Mutating an antibody against a mosquito Fic domain

The target is the Fido domain of the protein adenylyltransferase Fic from the mosquito Culex quinquefasciatus. The site in question combines an exposed loop with neighbouring helices, and the binder is an antibody Fv with a heavy chain (HC) and a light chain (LC).

Target sequence: ITLKDLLEIHRRVLGHVDPVEGGEFRRTQVYVGGHIPPGPGDLSILMSRFEGWLNAEQSFLMHPVRYAAMAHYKLVHIHPFSDGNGRTSRLLMNTLLMRAGYPPVIIQKQHRHKYYDYLQVANEGDIRPFVRFIAD

Starting design: VH: EVQLVQSGAEVKKPGESLKISCKGSGYNFPFFSVGWVRQMPGKGLEWMGIIYPMIEFERYSPSFQGQVTISADKSITTAYLQWSSLKASDTAMYYCARNTHTGGKVTIHWGQGTLVTVSS VL: DIVMTQTPLSSPVTLGQPASISCRSSQSLVDSKGRLPFFWLQQRPGQPPRLLIYEASKRASGVPDRFSGSGAGTDFTLKISRVEAEDVGVYYCMQILGSTWTFGGGTKVEIK

Computed backbone of the complex, before any changes:
């Protein structure tokens, strides 16, 4: 997965809702749950490093579900876009799961608040419930 | 309860190295940034830099770039501020601080401070 | 490069009287959701800084209601409606833009 692939995923996520912001890094500071993400001036280098991590041999040594969950969480943590970060991160995670032979995570209507709760707990500092939720 | 506990006061001579620590507890350390702030005797607060342990990213104030090293060890939930060669002008109080945005509230939690005295 | 300018540098106040501290930012700050990364800190003598106000106007947990913040754009104000002995200290404005933290120069509040 390249940075270009990530920008295209985001463009498609926002394409008919906000075509101007699709595929563009945010230019403002944001607050996300229990996290203040890095500033817009750092996004280019952080996203380049994230691309490197995604494709590093060391990253492929971990369990595929953990790798996909970590990719999802790192992208959400950087929070590079003004909107669509959650959807883009989920699409990335599901792409990585399917490439490793796992089914995608589909958030059923009855489990939506569990997903948000676990993601919020991860943003507040505890990734373990989110990793377990994804593994189920 | 969130706590940031810093290492104890240091008395050093110019040219010596030093690494001071800031141990976080009561929260998931890797997922929050830790900033370092200097306060020279009788002076205001100066931002030195920040670390995001989860994404292994450090950013320094231009005034401190190349003067100190900021690092973290996620396994023991500790952030560090380090000098390779201390100067008398490094005499100051050093604080670590963590910011977070929980439930729509922003909180900034401060360590108790580490006094560093550098004199011949 | 954001500059935060505080006035006054010193505010001697009679016990029980109000105090007002101003902070001007060289740039206007707004996130994509309209939140302001602007804070007021209190540093009592011999103590680390403490958060008083976040998002320019919201009191942090445990902060008495005699402290109030206001402002938008580039101009911000901290008011203490009735100064008490425990309010002696230095007050700093602070902002976060990106990974960068910026502090004002500080305002010393003391009882005359």
């Amino acid at each position: 997965i390249t940075l270009k692939d990530l920008l295209e995923i985001h463009r498609r996520v926002l394409g008919h809702v906000d075509p101007v912001e699709g595929g563009e890094f945010r230019r403002t500071q944001v607050y996300v749950g229990g996290h203040i993400p890095p500033g817009p001036g750092d996004l280019s280098i952080l996203m380049s490093r994230f691309e490197g991590w995604l494709n590093a041999e060391q990253s492929f040594l971990m369990h595929p579900v953990r790798y996909a969950a970590m990719a999802h969480y790192k992208l959400v943590h950087i929070h590079p876009f003004s909107d669509g970060n959650g959807r883009t991160s989920r699409l990335l995670m599901n792409t990585l799961l399917m490439r490793a032979g796992y089914p995608p995570v589909i958030i059923q209507k009855q489990h939506r608040h569990k997903y948000y709760d676990y993601l919020q707990v991860a943003n507040e500092g505890d990734i373990r419930p989110f990793v377990r939720f994804i593994a189920d | 309860e969130v706590q940031l506990v810093q290492s104890g006061a240091e008395v050093k001579k110019p040219g010596e190295s030093l690494k001071i620590s800031c141990k976080g507890s009561g929260y998931n350390f890797p997922f929050f940034s830790v900033g370092w702030v200097r306060q020279m005797p009788g002076k205001g607060l100066e931002w030195m830099g920040i670390i995001y342990p989860m994404i292994e990213f450090e950013r320094y104030s231009p005034s401190f770039q190349g003067q100190v090293t900021i690092s973290a060890d996620k396994s023991i939930t500790t952030a560090y501020l380090q000098w390779s060669s201390l100067k008398a002008s490094d005499t100051a109080m050093y604080y670590c601080a963590r910011n977070t945005h929980t439930g729509g509230k922003v909180t900034i939690h401060w360590g108790q401070g580490t006094l560093v005295t550098v004199s011949s | 490069d954001i500059v935060m300018t505080q006035t006054p540098l010193s505010s001697p106040v009679t016990l029980g009287q109000p105090a007002s501290i101003s902070c001007r930012s060289s740039q206007s700050l707004v996130d994509s959701k309209g939140r302001l990364p602007f804070f007021w800190l209190q540093q009592r003598p011999g103590q680390p800084p403490r958060l008083l106000i976040y998002e320019a106007s919201k009191r942090a947990s445990g902060v008495p209601d005699r402290f109030s913040g206001s402002g938008a754009g580039t101009d911000f104000t901290l008011k203490i409606s009735r100064v008490e002995a425990e309010d002696v200290g230095v007050y700093y404005c602070m902002q976060i833009l990106g990974s960068t933290w910026t502090f004002g120069g500080g305002t010393k509040v003391e009882i005359k």

All structures and outcomes here are computed predictions, untested by experiment. Numbering is sequential along each chain, without an antibody numbering scheme. Binder residues carry HC or LC, and unprefixed residues belong to the target. Each candidate is made from, and compared with, the best design so far, called the template.

1. Problem: LC P37I replaces a CDR-L1 proline that rests against Tyr31. What is the consequence for binding? Solution: Predicted binding is essentially unaltered, and the template stays. The isoleucine finds no lasting contact, which suggests that the proline's contribution is modest.

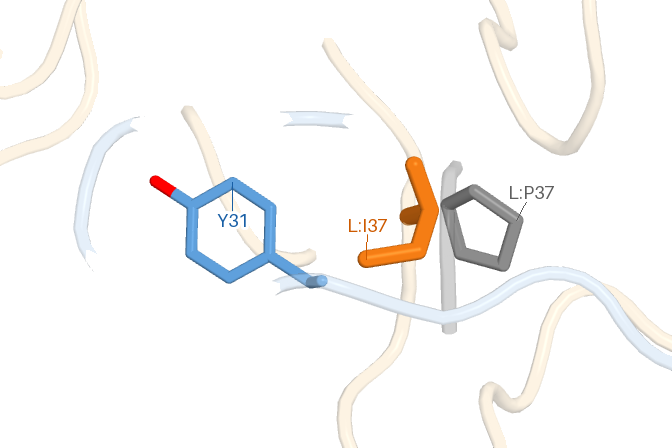
LC P37I near Tyr31, with the old side chain in gray, the new one in orange and target residues in blue. Each close-up shows one of several predicted models, with close polar atoms joined by dashes; the text counts only contacts that most of the models share.

2. Problem: HC F32Y changes a ring touching Gly34, Glu124 and Gly125, while HC H101V changes a histidine that touches Tyr31 and pairs backbones with Gly34. Does this candidate bind less well than the template? Solution: No, it is predicted to bind about as well, and is not kept. The tyrosine hydrogen-bonds to the Glu124 and Gly125 backbones, while the valine retains only packing against Gly34. Gains and losses may cancel.

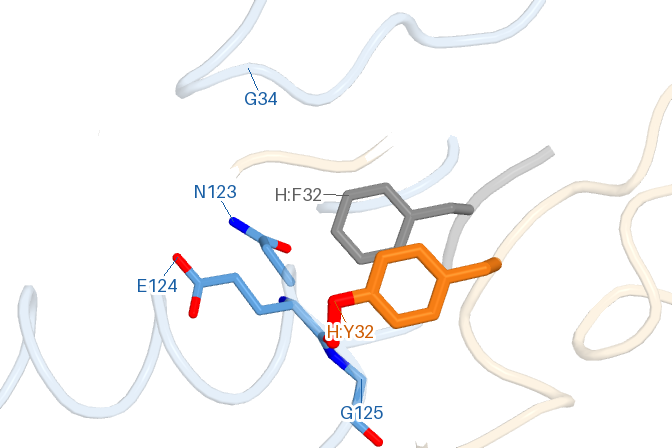
HC F32Y with Gly34, Asn123, Glu124 and Gly125.

3. Problem: LC G98N adds a side chain to a CDR-L3 glycine whose backbone hydrogen-bonds to Gln29. Does the candidate hold the target more tightly? Solution: Seemingly not; its predicted grip loosens, and the glycine stays. The modelled pose is too uncertain to read contacts from. The loop may need glycine's small size or backbone freedom.

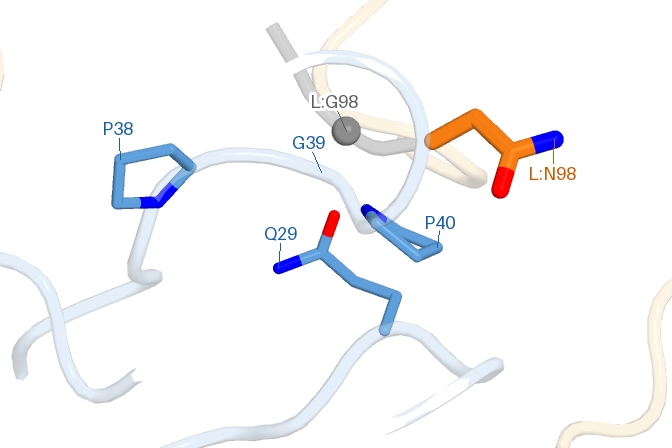
LC G98N with Gln29, Pro38, Gly39 and Pro40.

4. Problem: HC T102H alters a CDR-H3 threonine that grazes Gly33, Gly34 and Glu124, and LC L36I alters a leucine with no consistent contact. Would the complex be more or less stable? Solution: About equally stable in the prediction, so neither is kept. The histidine only brushes Glu124, and the isoleucine finds no partner. Both seem too peripheral to matter much here.

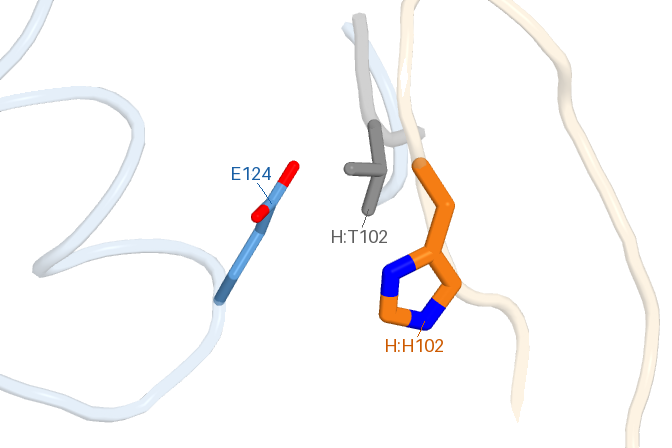
HC T102H near Glu124, with the old binder laid onto the new pose.

5. Problem: HC N99L replaces a polar CDR-H3 residue lying against Ile36. Is it an upgrade over the template? Solution: No, it is a predicted sideways move, and the template stands. Leucine also lies against Ile36. It is a closer chemical match for that hydrophobic partner but reaches nothing further, which may limit the benefit.

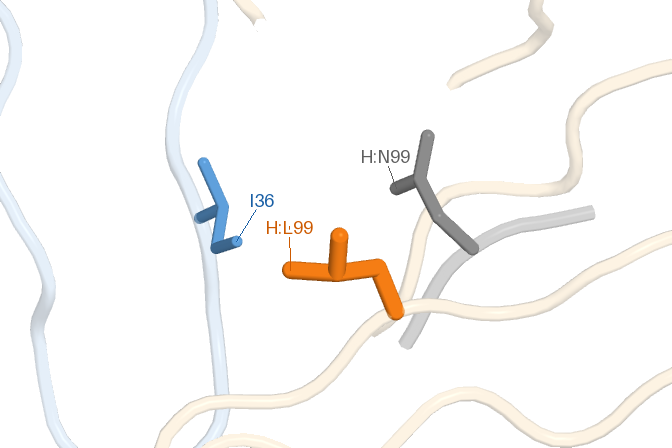
HC N99L beside Ile36.

6. Problem: Consider HC P30I, at a CDR-H1 proline with no regular contact, together with LC I96A, at a CDR-L3 isoleucine touching Ile36. Do they raise, lower or preserve binding? Solution: They raise predicted binding, and both enter the template. HC Ile30 reaches Asn123, LC Ala96 still touches Ile36, and HC Tyr52 gains a hydrogen bond to the Ile36 backbone. Added reach on one side and spare room on the other may improve the seating, though neither mutation can be credited alone.

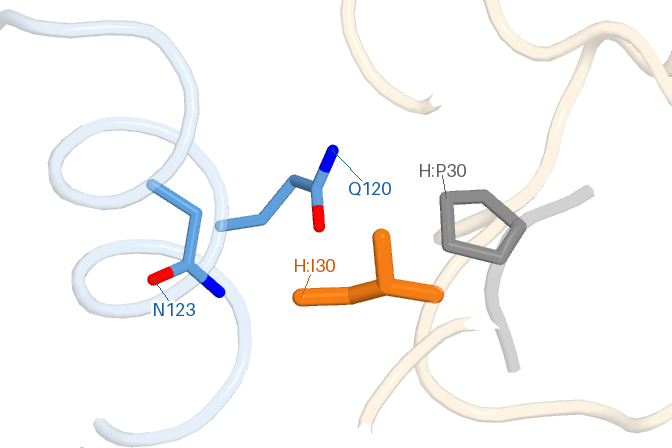
HC P30I with Gln120 and Asn123.

7. Problem: LC S32F puts a large ring where a CDR-L1 serine skims Thr28 and Val30. What does this mean for binding? Solution: Predicted binding is reduced, so the serine stays. The ring presses against both residues, but LC Asp31 and LC Pro37 lose Tyr31, and LC Lys33 loses a salt bridge to Asp83. The bulk probably disturbs how the surrounding loop sits.

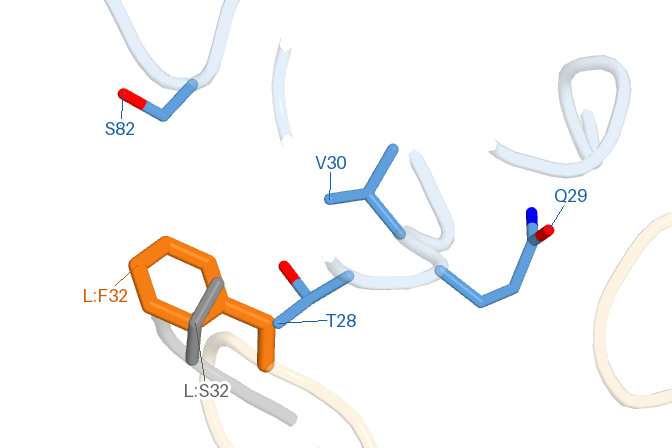
LC S32F with Thr28, Gln29, Val30 and Ser82.

8. Problem: This candidate combines HC S33Q, HC N99F, LC D31G and LC P37F. In the template, the serine has no stable contact, the asparagine touches Gly34, the aspartate hydrogen-bonds to the Tyr31 backbone, and the proline leans on Tyr31. Does the candidate bind less well? Solution: No, it is predicted to bind far better, and all four are carried forward. HC Gln33 and HC Phe99 both meet His35 and Ile36, with the glutamine also bonding to the Ile36 backbone. LC Gly31 just grazes Gln29, while LC Phe37 spans Gln29, Val30, Tyr31 and Ile36. Together they probably enclose the target loop more fully.

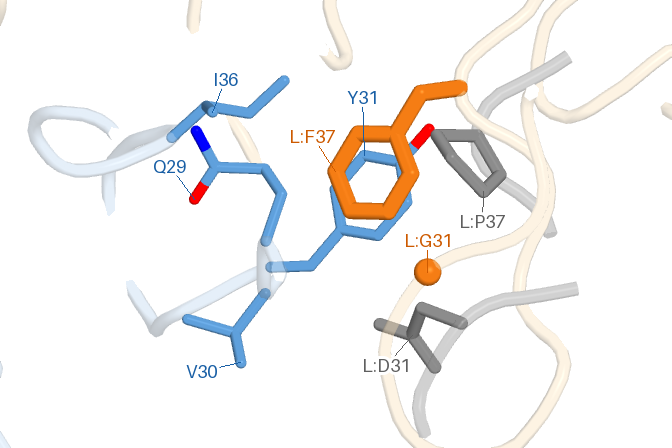
LC P37F and LC D31G with Gln29, Val30, Tyr31 and Ile36.

9. Problem: LC F37M swaps the ring spanning Gln29, Val30, Tyr31 and Ile36 for a flexible chain. Does the binder hold on more tightly? Solution: Seemingly not; its computed grip loosens sharply, and phenylalanine stays. Methionine keeps Tyr31 and Ile36 but loses the other two. Since isoleucine also brings no gain over proline in candidate 1, the position appears to need a broad, flat surface as well as hydrophobicity.

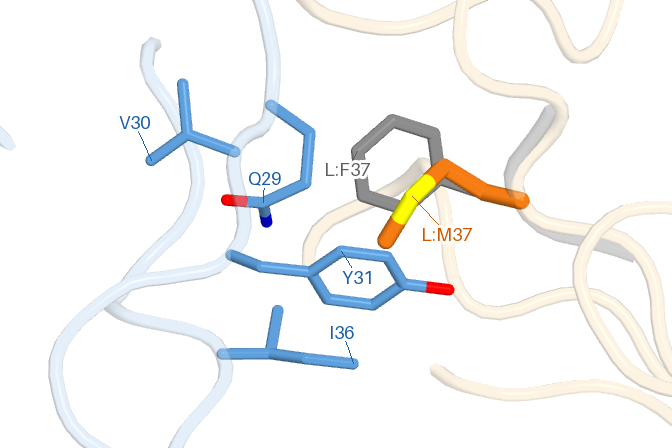
LC F37M with Gln29, Val30, Tyr31 and Ile36.

10. Problem: HC M54L changes a CDR-H2 methionine nestled against the helical residues Tyr73, Lys74 and His77, with a backbone hydrogen bond to Lys74. Would the complex be more or less stable? Solution: It is modelled as slightly more stable, and leucine joins the template. The position keeps the same partners, so its contacts do not explain the gain. Perhaps the less flexible leucine gives up less freedom on binding.

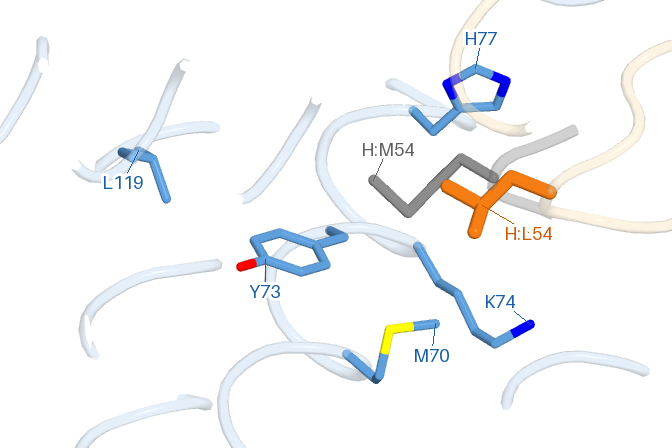
HC M54L with Met70, Tyr73, Lys74, His77 and Leu119.

11. Problem: LC A96W greatly enlarges an alanine that now only brushes Gln29 and Ile36. Is it an upgrade? Solution: No, predicted binding moves sideways, and alanine stays. Tryptophan settles against Ile36, but HC Gln33 loses its hydrogen bond to that residue's backbone. One way of holding Ile36 may simply replace another.

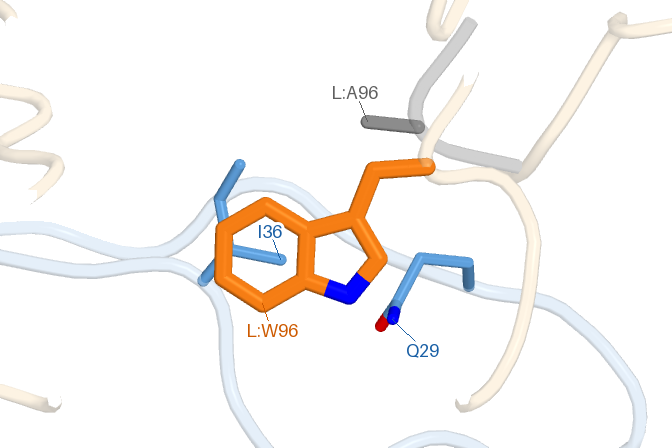
LC A96W with Gln29 and Ile36.

12. Problem: Consider HC Q33Y, which replaces the CDR-H1 glutamine bonded to the Ile36 backbone. Does it raise, lower or preserve binding? Solution: It lowers predicted binding and is dropped. Tyrosine touches Ile36 without the hydrogen bond, while nearby HC Phe29 gains contacts and HC Phe31 loses Tyr73 and Asn123. Candidate 11 loses the same bond at no net cost, so rearrangement around the bulky ring is likely part of the penalty.

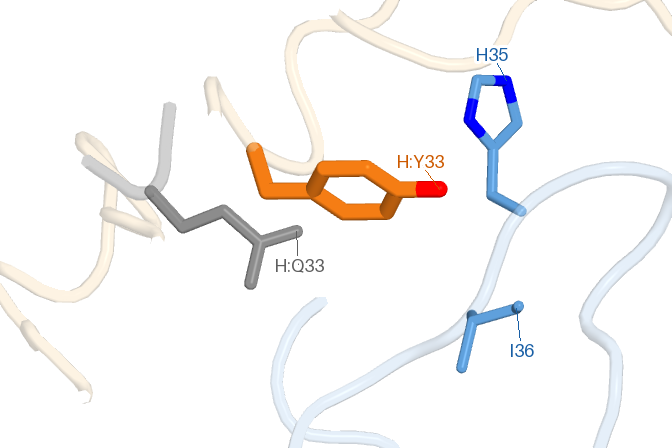
HC Q33Y with His35 and Ile36.

13. Problem: HC T100Q, HC H101N, LC R35L and LC E55L arrive together. The threonine grazes Gly34, the histidine touches Tyr31 and His35 and bonds to the Val32 and Gly34 backbones, and both LC residues flank Tyr31. What happens to binding? Solution: Computed binding is reduced, and the template stands. HC Gln100 has no lasting contact, and HC Asn101 engages only Gly33. LC Leu35 nearly loses Tyr31, though LC Leu55 retains it. Thinner coverage of Tyr31 and His35 is a plausible cause, but no single mutation can be blamed.

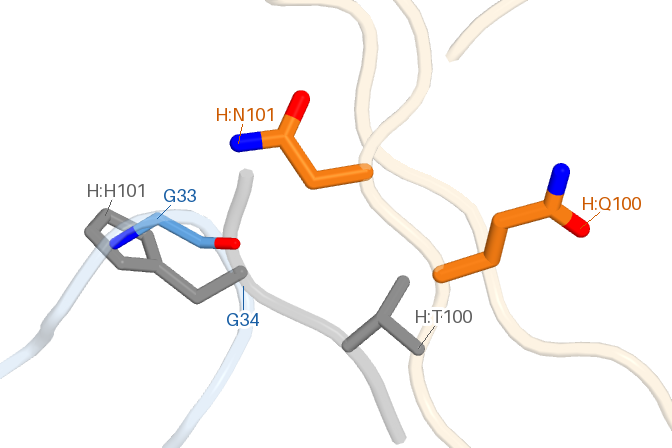
HC H101N and HC T100Q near Gly33 and Gly34, with the old binder laid onto the new pose.

14. Problem: This candidate carries HC N28T, HC H101V, LC F39Y and LC L97P. The asparagine bonds to the Glu124 backbone, the histidine holds the loop between Tyr31 and His35, the phenylalanine touches Tyr31, and the leucine touches Gln29. Does it bind less well? Solution: Yes, it is predicted to bind less well, and is set aside. HC Thr28 shifts to Gln120 and Asn123, and HC Val101 keeps the histidine's contacts except the Val32 bond. LC Tyr39 hydrogen-bonds to Tyr31, and the LC Pro97 backbone to Gln29. However, HC Gln33 and HC Tyr52 both release the Ile36 backbone, which may outweigh those gains.

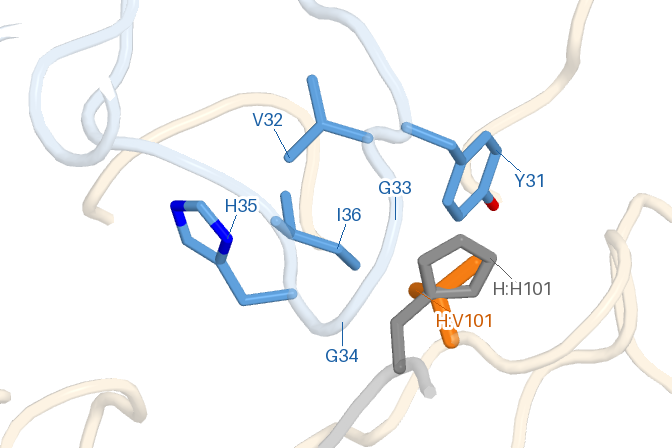
HC H101V with the target loop from Tyr31 to Ile36.

15. Problem: HC F31Y adds a hydroxyl to a ring touching Tyr73 and Asn123, and HC R59T replaces an arginine salt-bridged to Asp42. Does the candidate hold on more tightly? Solution: Seemingly not; its modelled grip loosens, and neither is kept. The tyrosine retains its packing and adds hydrogen bonds to Asn123 and the Leu119 backbone, but threonine hardly reaches Asp42. The lost charge pair is a likely cost, although neither mutation is tested alone.

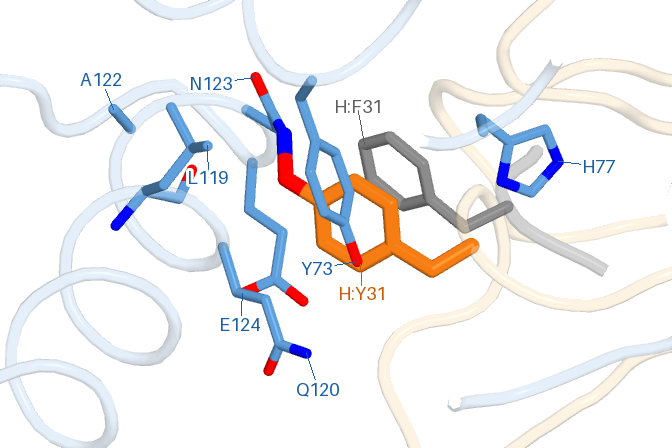
HC F31Y with Tyr73, His77, Leu119, Gln120, Ala122, Asn123 and Glu124.

16. Problem: LC E55R reverses the charge of a CDR-L2 glutamate lying against Tyr31. Would the complex be more or less stable? Solution: It is expected to be about equally stable, so glutamate stays. Arginine lies against Tyr31 too, suggesting that this contact depends more on packing than on charge.

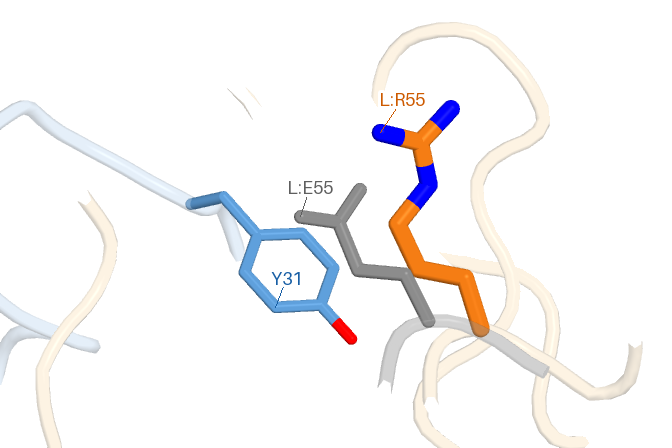
LC E55R beside Tyr31.

The best design overall is candidate 10, carrying HC P30I, S33Q, M54L and N99F, plus LC D31G, P37F and I96A. It is predicted to bind far better than the start, with moderate confidence in the modelled interface.

Final design: VH: EVQLVQSGAEVKKPGESLKISCKGSGYNFIFFQVGWVRQMPGKGLEWMGIIYPLIEFERYSPSFQGQVTISADKSITTAYLQWSSLKASDTAMYYCARFTHTGGKVTIHWGQGTLVTVSS VL: DIVMTQTPLSSPVTLGQPASISCRSSQSLVGSKGRLFFFWLQQRPGQPPRLLIYEASKRASGVPDRFSGSGAGTDFTLKISRVEAEDVGVYYCMQALGSTWTFGGGTKVEIK

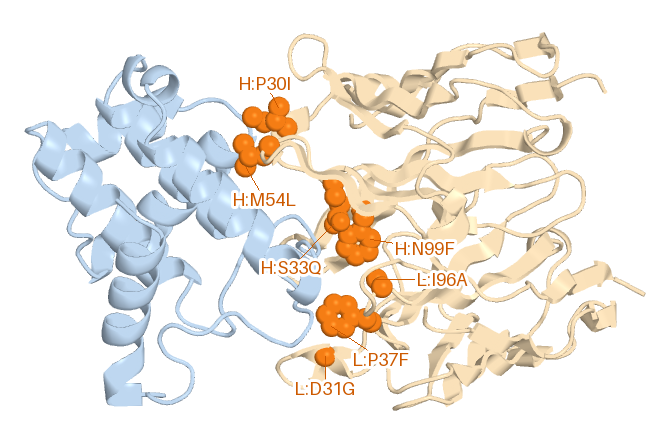
The final complex, with the target in pale blue, the binder in pale orange and side chains that differ from the start as orange spheres.

What does this target want from a binder? The predictions favor enclosing the loop from Gln29 to Ile36 with both chains. The clearest preference is for a flat aromatic ring at LC 37. On the heavy side, the favored arrangement has HC Phe99 against Ile36, HC Gln33 and HC Tyr52 bonding to its backbone, and HC His101 covering Tyr31 and His35. Of these heavy-chain choices, only the glutamine is supported by a single-mutation comparison.

On the helices, the predictions favor hydrophobic packing, with leucine slightly ahead of methionine at HC 54, alongside the unvaried HC Ile55 and HC Phe57. A long, positive side chain at HC 59 seems worth keeping opposite Asp42. LC 96 tolerates a change of size, and LC 55 a change of charge.

The predictions disfavor methionine at LC 37, bulky rings at LC 32 or HC 33, and asparagine in place of LC Gly98. They also caution against judging a mutation by its own new contacts, since several candidates add packing or hydrogen bonds while losing predicted binding overall.